# Shaping a Minibinder Against a Bacterial Thioredoxin

The target is a thiol reductase thioredoxin from Burkholderiales, possibly one domain of a larger protein. The binding site spans a loop with acidic side chains, a hydrophobic strand and the loop that follows it, and a neighboring helix.

Target sequence: MGSQAVPALPASQDRAWWVVCFCAQWCGVCREFRDAFDALAQQQPALRMAWVDVEDDEDIVGDLDVETFPTILVAGEGRVRFFGPVLPQMAVLARMVAVLQAGKDEGEADAAAQALFQRVLGSR

The binder has 82 residues and meets this site mainly through its first two helices.

Starting binder sequence: NEEENLKKIEKLLKDFQNWMRLMKKINSDDIEELRKEIMEFLEQLYEQMMEKYKDDEEMQELIKEAYEKMYEMMQEFLEENQ

Backbone model:
Amino acid sequence: MGSQAVPALPASQDRAWWVVCFCAQWCGVCREFRDAFDALAQQQPALRMAWVDVEDDEDIVGDLDVETFPTILVAGEGRVRFFGPVLPQMAVLARMVAVLQAGKDEGEADAAAQALFQRVLGSR
Amino acid sequence: NEEENLKKIEKLLKDFQNWMRLMKKINSDDIEELRKEIMEFLEQLYEQMMEKYKDDEEMQELIKEAYEKMYEMMQEFLEENQ
């Protein structure tokens, strides 16, 4: 663990929506993203949310090359629907999640992103 | 080295294109807001990549070329989605 606290998930895995933030704790842009992340969690308490510090949680991140921060993984029903960098703004994040939940995503996650998500789940 | 740098640039361009497509669905009919958000994203990517590779002049040149390409991609994308 070593990351921000995330509520334990029930065993009903295939229906959950996840939003996972990848950031560095001392990064100024990450502080702005933290506010957006917390605001979204308050606005949509049904979302499963996790904060992964790429320096503290190297076993989760592994060799995956995350070039810029913040980077977000959004998964629904066990499948990664988006993995990539984002603007650190709550309105953009909330709209992005809503579009992905409605099935209007155009981002395609590859096998590396799916494996990363499984590592996040396994670390819980 | 050069092969790895080009792979990173290709990933950057792909991420930018995918993000623009998603943002269009988010912003529906507000072209000026979409343009503003895409420019902010482009500059965020550029600034972080240039800082990360501040000691690598070869990579900096590739990043500058990628910035110009992303700007062209944005302009074409916005014209297609008016």

All structures and binding effects described here are computed predictions, not measurements. In each round, a script makes substitutions in the incumbent, the best design so far, and they carry forward only if the variant outperforms it. Substituted positions always belong to the binder.

## The target's loops

Round 1 changes Q to H at position 48, and predicted binding is far weaker. From helix 2, the glutamine rests against target T68 and hydrogen-bonds to the backbone of target F69. The histidine variant has no reliable pose, so its contacts are unknown, though a rigid ring may struggle to reproduce that bond.

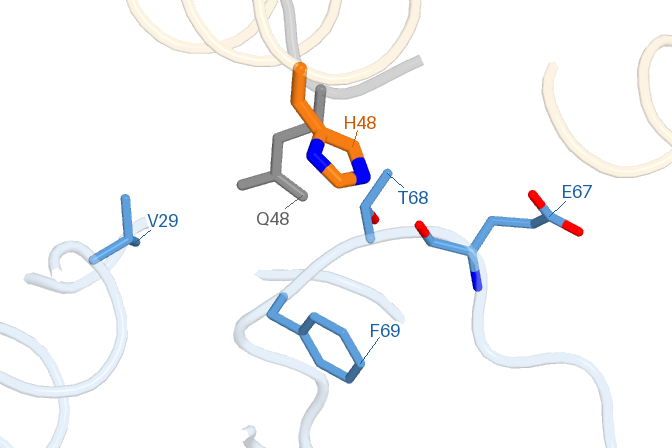
Q to H at position 48, overlaid on the earlier pose, with the old side chain gray, the new one orange, and target V29, E67, T68 and F69 blue. Here and below, any dashes link polar atoms that lie close in one sampled model; the description keeps to bonds found in a majority of the models.

In round 2, Q to V at position 44 underperforms in silico. Valine touches target L87 but gives up glutamine's hydrogen bond to the target V86 backbone, and bonds to target R95 and Q89 disappear elsewhere. A short, branched side chain may fit this helical position poorly.

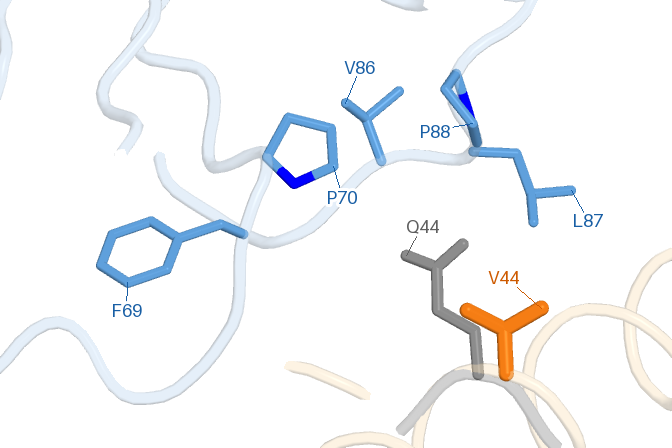
Q to V at position 44, near target F69, V86, L87 and P88.

Round 3 tries K to Q at position 8, which is far inferior by the score. The helix 1 lysine only grazes target D65 and E67, and the variant cannot be placed with confidence. Positive charge near those acids may matter, but such slight contact does not explain so large a drop.

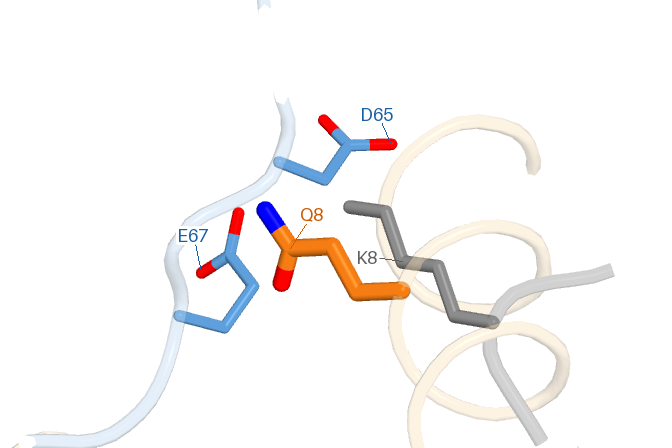
K to Q at position 8, beside target D65 and E67.

Round 4, Q to I at position 48, is expected to reduce affinity. Isoleucine finds target W26, but its hydrocarbon side chain cannot hydrogen-bond to the target F69 backbone. New contacts here and elsewhere apparently fail to replace what glutamine provides.

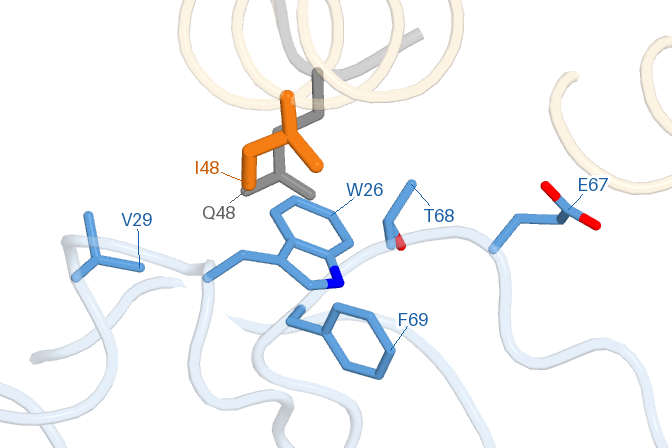
Q to I at position 48, with target W26, T68 and F69.

## The target's helix

With I to V at position 26, round 5 is far superior by the score and becomes the incumbent. Valine, one carbon smaller, keeps isoleucine's contacts with target R95 and M96 and adds target V99. Nearby, binder L22, M23 and K25 gain contacts with target L100, M96 and V99, respectively. Less bulk seems to let helix 1 settle more fully against the target's helix.

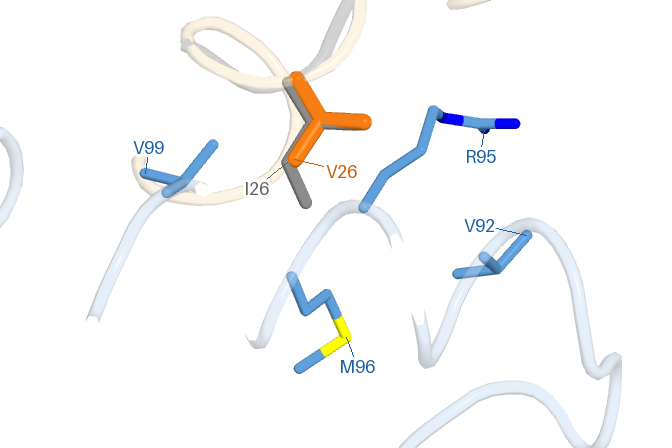
I to V at position 26, facing target V92, R95, M96 and V99.

## Around target T68

Round 6 substitutes M to H at position 49, and predicted binding is weaker. Flexible methionine lies along target E67 and T68, whereas histidine hardly reaches them. The stiffer, more polar ring probably follows this surface less well.

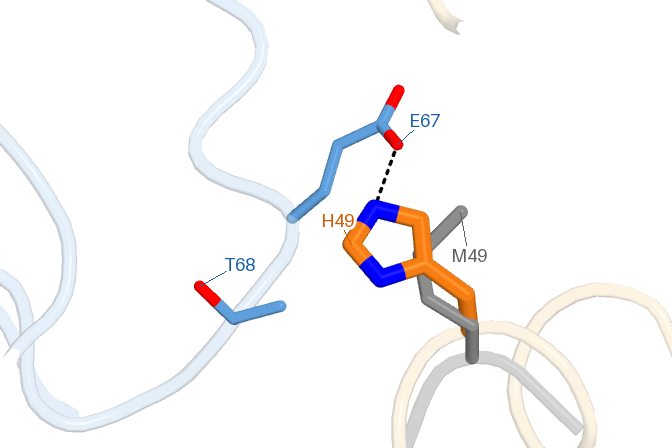
M to H at position 49, next to target E67 and T68.

L to N at position 45, in round 7, underperforms in silico. Leucine spans target T68 and P85. Asparagine hydrogen-bonds to the threonine but leaves the proline, as does binder D15. This suggests that covering the nonpolar proline ring is worth more than the added bond.

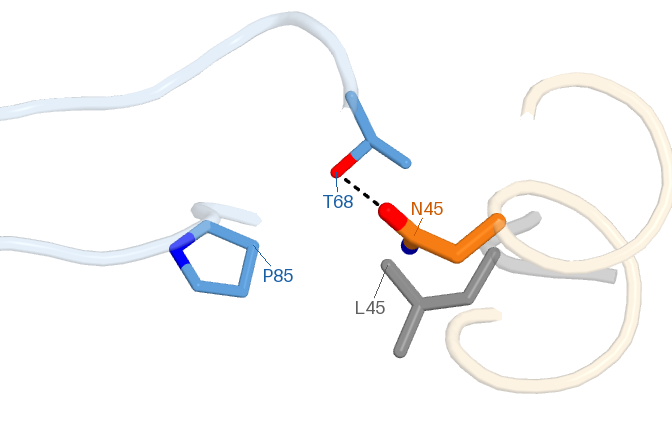
L to N at position 45, with target T68 and P85.

## The two flanks of the site

Round 8 pairs L to V at position 22 with K to R at position 52, a combination expected to enhance affinity. Both carry forward. Valine retains target F82 and M96 while releasing V99 and L100. Arginine preserves lysine's salt bridge to target E67 and also lies against that residue, which gains a salt bridge from binder K8. Either substitution, or both, could account for the improvement.

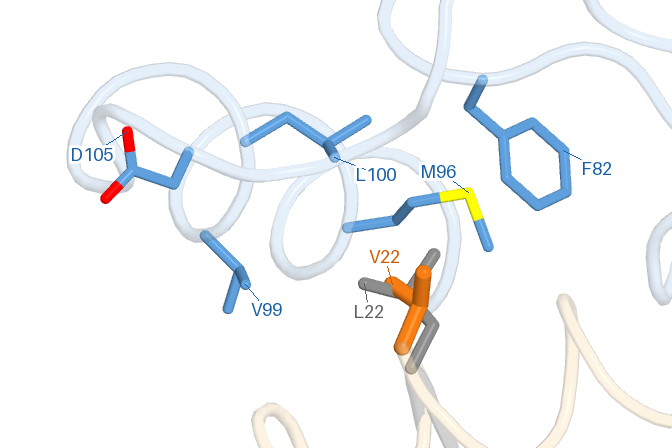
L to V at position 22, among target F82, M96, V99 and L100.

## Along the backbone of target F69

Round 9 makes Q to S at position 48, and the variant underperforms by a wide margin in silico. Serine still touches target T68 but loses both the packing and the backbone bond with target F69. Polarity alone looks insufficient without glutamine's reach.

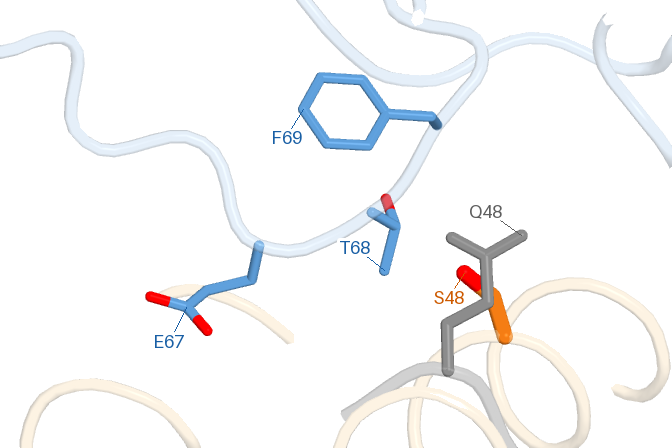
Q to S at position 48, beside target E67, T68 and F69.

In round 10, Q to H at position 44 gives stronger predicted binding and a new incumbent. Where glutamine bonds to the backbone of target V86, histidine bonds to that of target F69 and leans on target P88. Its ring may help by engaging both loops at once. Binder N27 also gains a hydrogen bond to target R95.

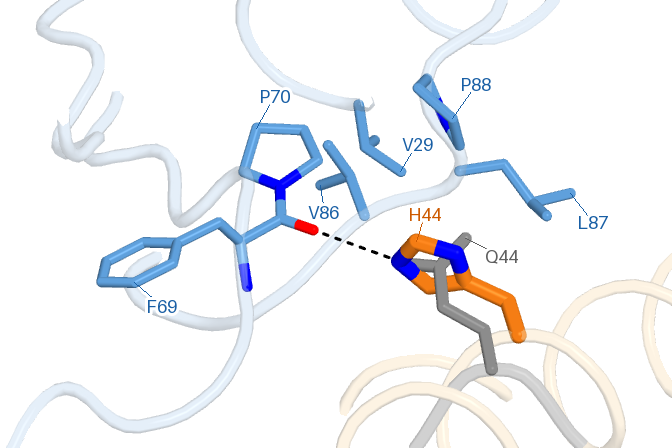
Q to H at position 44, with target F69, V86 and P88.

## The hydrophobic center and its surroundings

Round 11 combines V to I at position 26 with R to K at position 52, and is inferior by the score. Isoleucine adds contact with target M96, while lysine keeps the salt bridge to target E67 without arginine's packing. The result agrees with round 5, although the two reversions cannot be separated here.

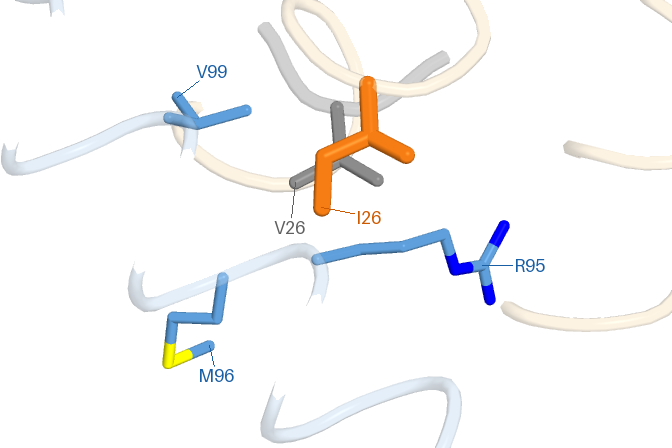
V to I at position 26, against target R95, M96 and V99.

F to W at position 41, in round 12, is expected to reduce affinity sharply. Phenylalanine covers target P85, V86 and L87, and tryptophan adds target P88 and a backbone bond to target V86. However, binder W19 loses target L87 and binder D15 loses target P85. The larger ring may win its contacts by displacing its neighbors.

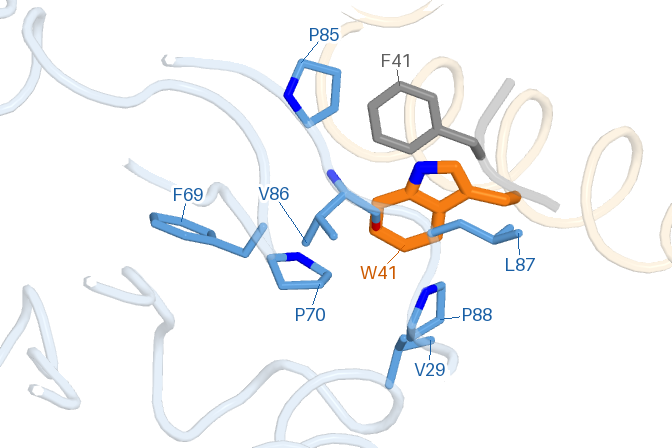
F to W at position 41, with the old binder overlaid on the new pose, near target P85, V86, L87 and P88.

Round 13 tries W to F at position 19, leaving predicted binding about the same. Phenylalanine maintains the contacts with target V86 and L87 and adds target M96. A smaller aromatic ring appears adequate, but the incumbent keeps its tryptophan.

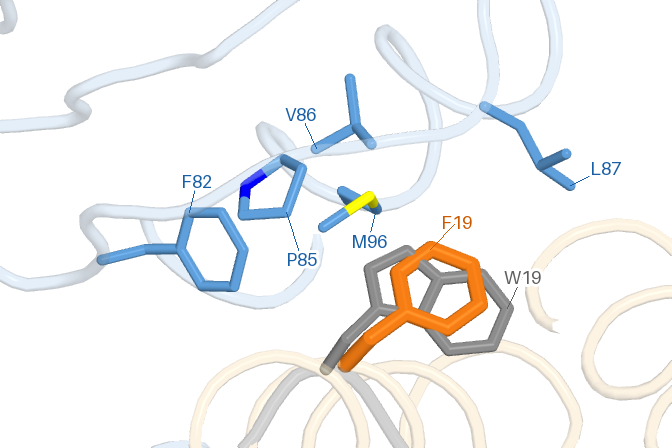
W to F at position 19, with target V86, L87 and M96.

Round 14 joins W to F at position 19 with F to Y at position 41, and roughly ties in silico. Binder F19 touches target L87 and M96, letting go of target V86. Tyrosine preserves phenylalanine's packing and hydrogen-bonds to the target P85 backbone, with no evident net benefit from the pair.

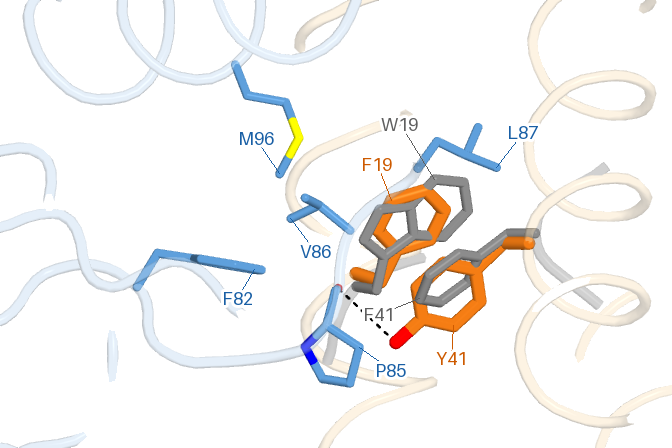
W to F at position 19 and F to Y at position 41, around target P85, V86, L87 and M96.

In round 15, E to D at position 37 plus F to Y at position 41 is about level by the score. The shorter acid trades a salt bridge with target R95 for contact with target L87, and tyrosine again bonds to the target P85 backbone. That salt bridge seems dispensable, at least in this combination.

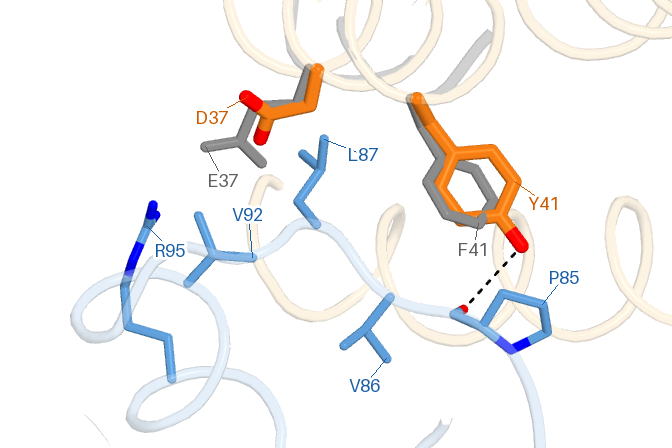
E to D at position 37 and F to Y at position 41, with target P85, L87 and R95.

Round 16 changes F to V at position 41, and predicted binding is much weaker. Valine holds on to target L87 but no longer reaches target P85 or V86. Taken with the tryptophan result, this points to a space suited to a single aromatic ring.

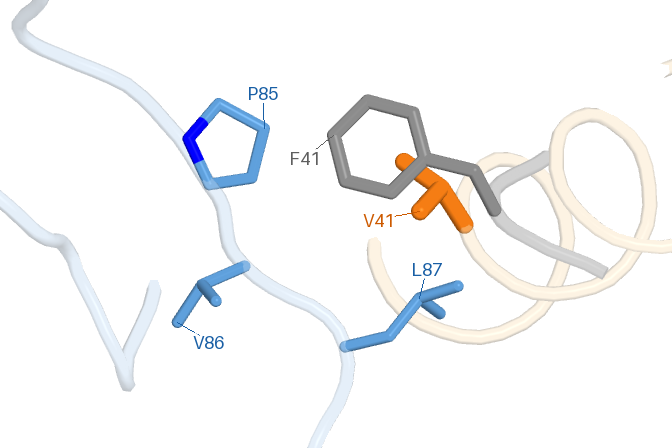
F to V at position 41, facing target P85, V86 and L87.

## From the rim to the central loops

K to E at position 25, in round 17, is expected to leave affinity essentially unchanged. The charge reversal removes a salt bridge to target D105, while contact with target V99 survives. Either this peripheral bridge contributes little, or a new one between binder R52 and target D65 compensates.

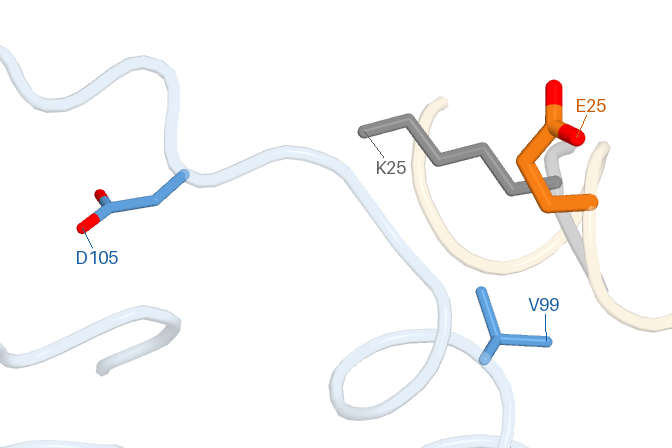
K to E at position 25, beside target V99 and D105.

Round 18, H to M at position 44, performs much like the incumbent in silico. Methionine rests on target L87 in place of histidine's contacts with target F69 and P88, and binder E40 gains a hydrogen bond to target Q89. A backbone bond from position 44 thus looks optional, so valine's earlier trouble more likely reflects its shape.

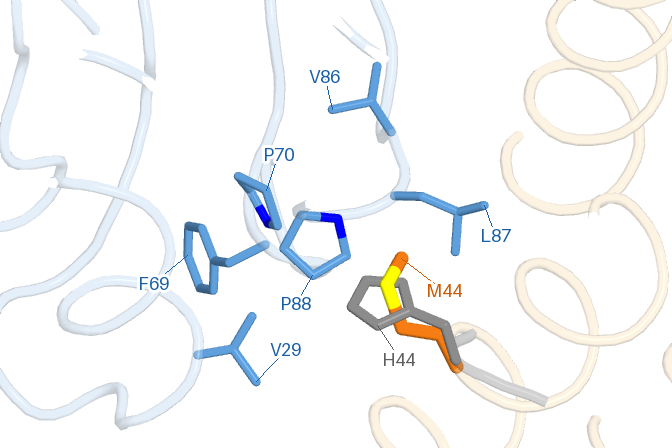
H to M at position 44, among target F69, L87 and P88.

Round 19 tests F to Y at position 41 alone, and predicted binding barely moves. The ring still covers target P85, V86 and L87, and its hydroxyl bonds to the proline's backbone. That bond may only repay the cost of taking the hydroxyl out of water.

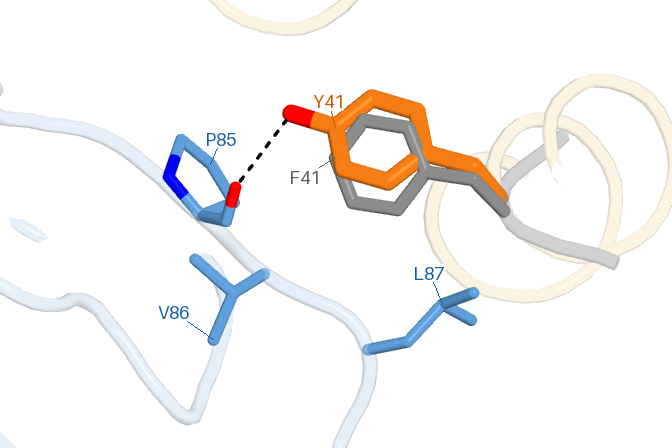
F to Y at position 41, with target P85, V86 and L87.

## The whole interface

The best design is the incumbent from round 10, far superior to the start by the score and with a confidently predicted interface. It carries L to V at position 22, I to V at position 26, Q to H at position 44 and K to R at position 52.

Final binder sequence: NEEENLKKIEKLLKDFQNWMRVMKKVNSDDIEELRKEIMEFLEHLYEQMMERYKDDEEMQELIKEAYEKMYEMMQEFLEENQ

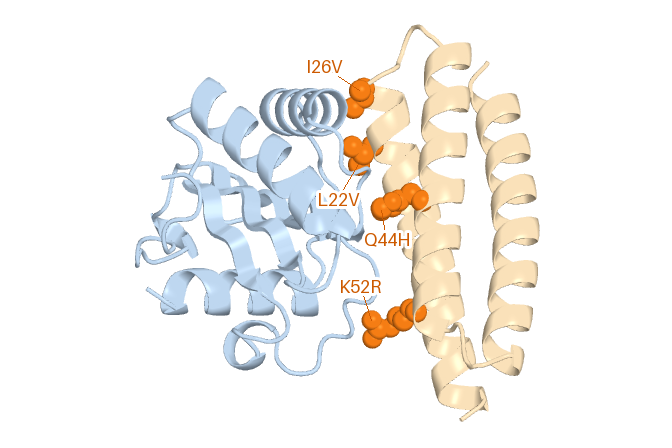
The final complex, with the target pale blue, the binder pale orange, and side chains that differ from the start as orange spheres.

Over target P85, V86 and L87, the predictions favor well-sized hydrophobic side chains: F or Y at binder position 41, W or F at 19, and L at 45. Against the target's helix, they favor compact V at 26. V at 22 and R at 52 are supported as a pair.

Along the target loop from D65 to F69, the predictions favor Q at binder position 48 to reach the backbone, M at 49, and K at 8 near the acids. Between the loops, position 44 does best with H or M. The salt bridges from binder positions 25 and 37 appear more negotiable.

The choices to avoid, by these predictions, are W or V at binder position 41, V at 44, N at 45, H at 49, Q at 8, and H, I or S at 48. Extra bulk or another hydrogen bond is no guarantee of a gain, and the modelled target seems to prefer side chains that fill their own space while leaving their neighbors seated.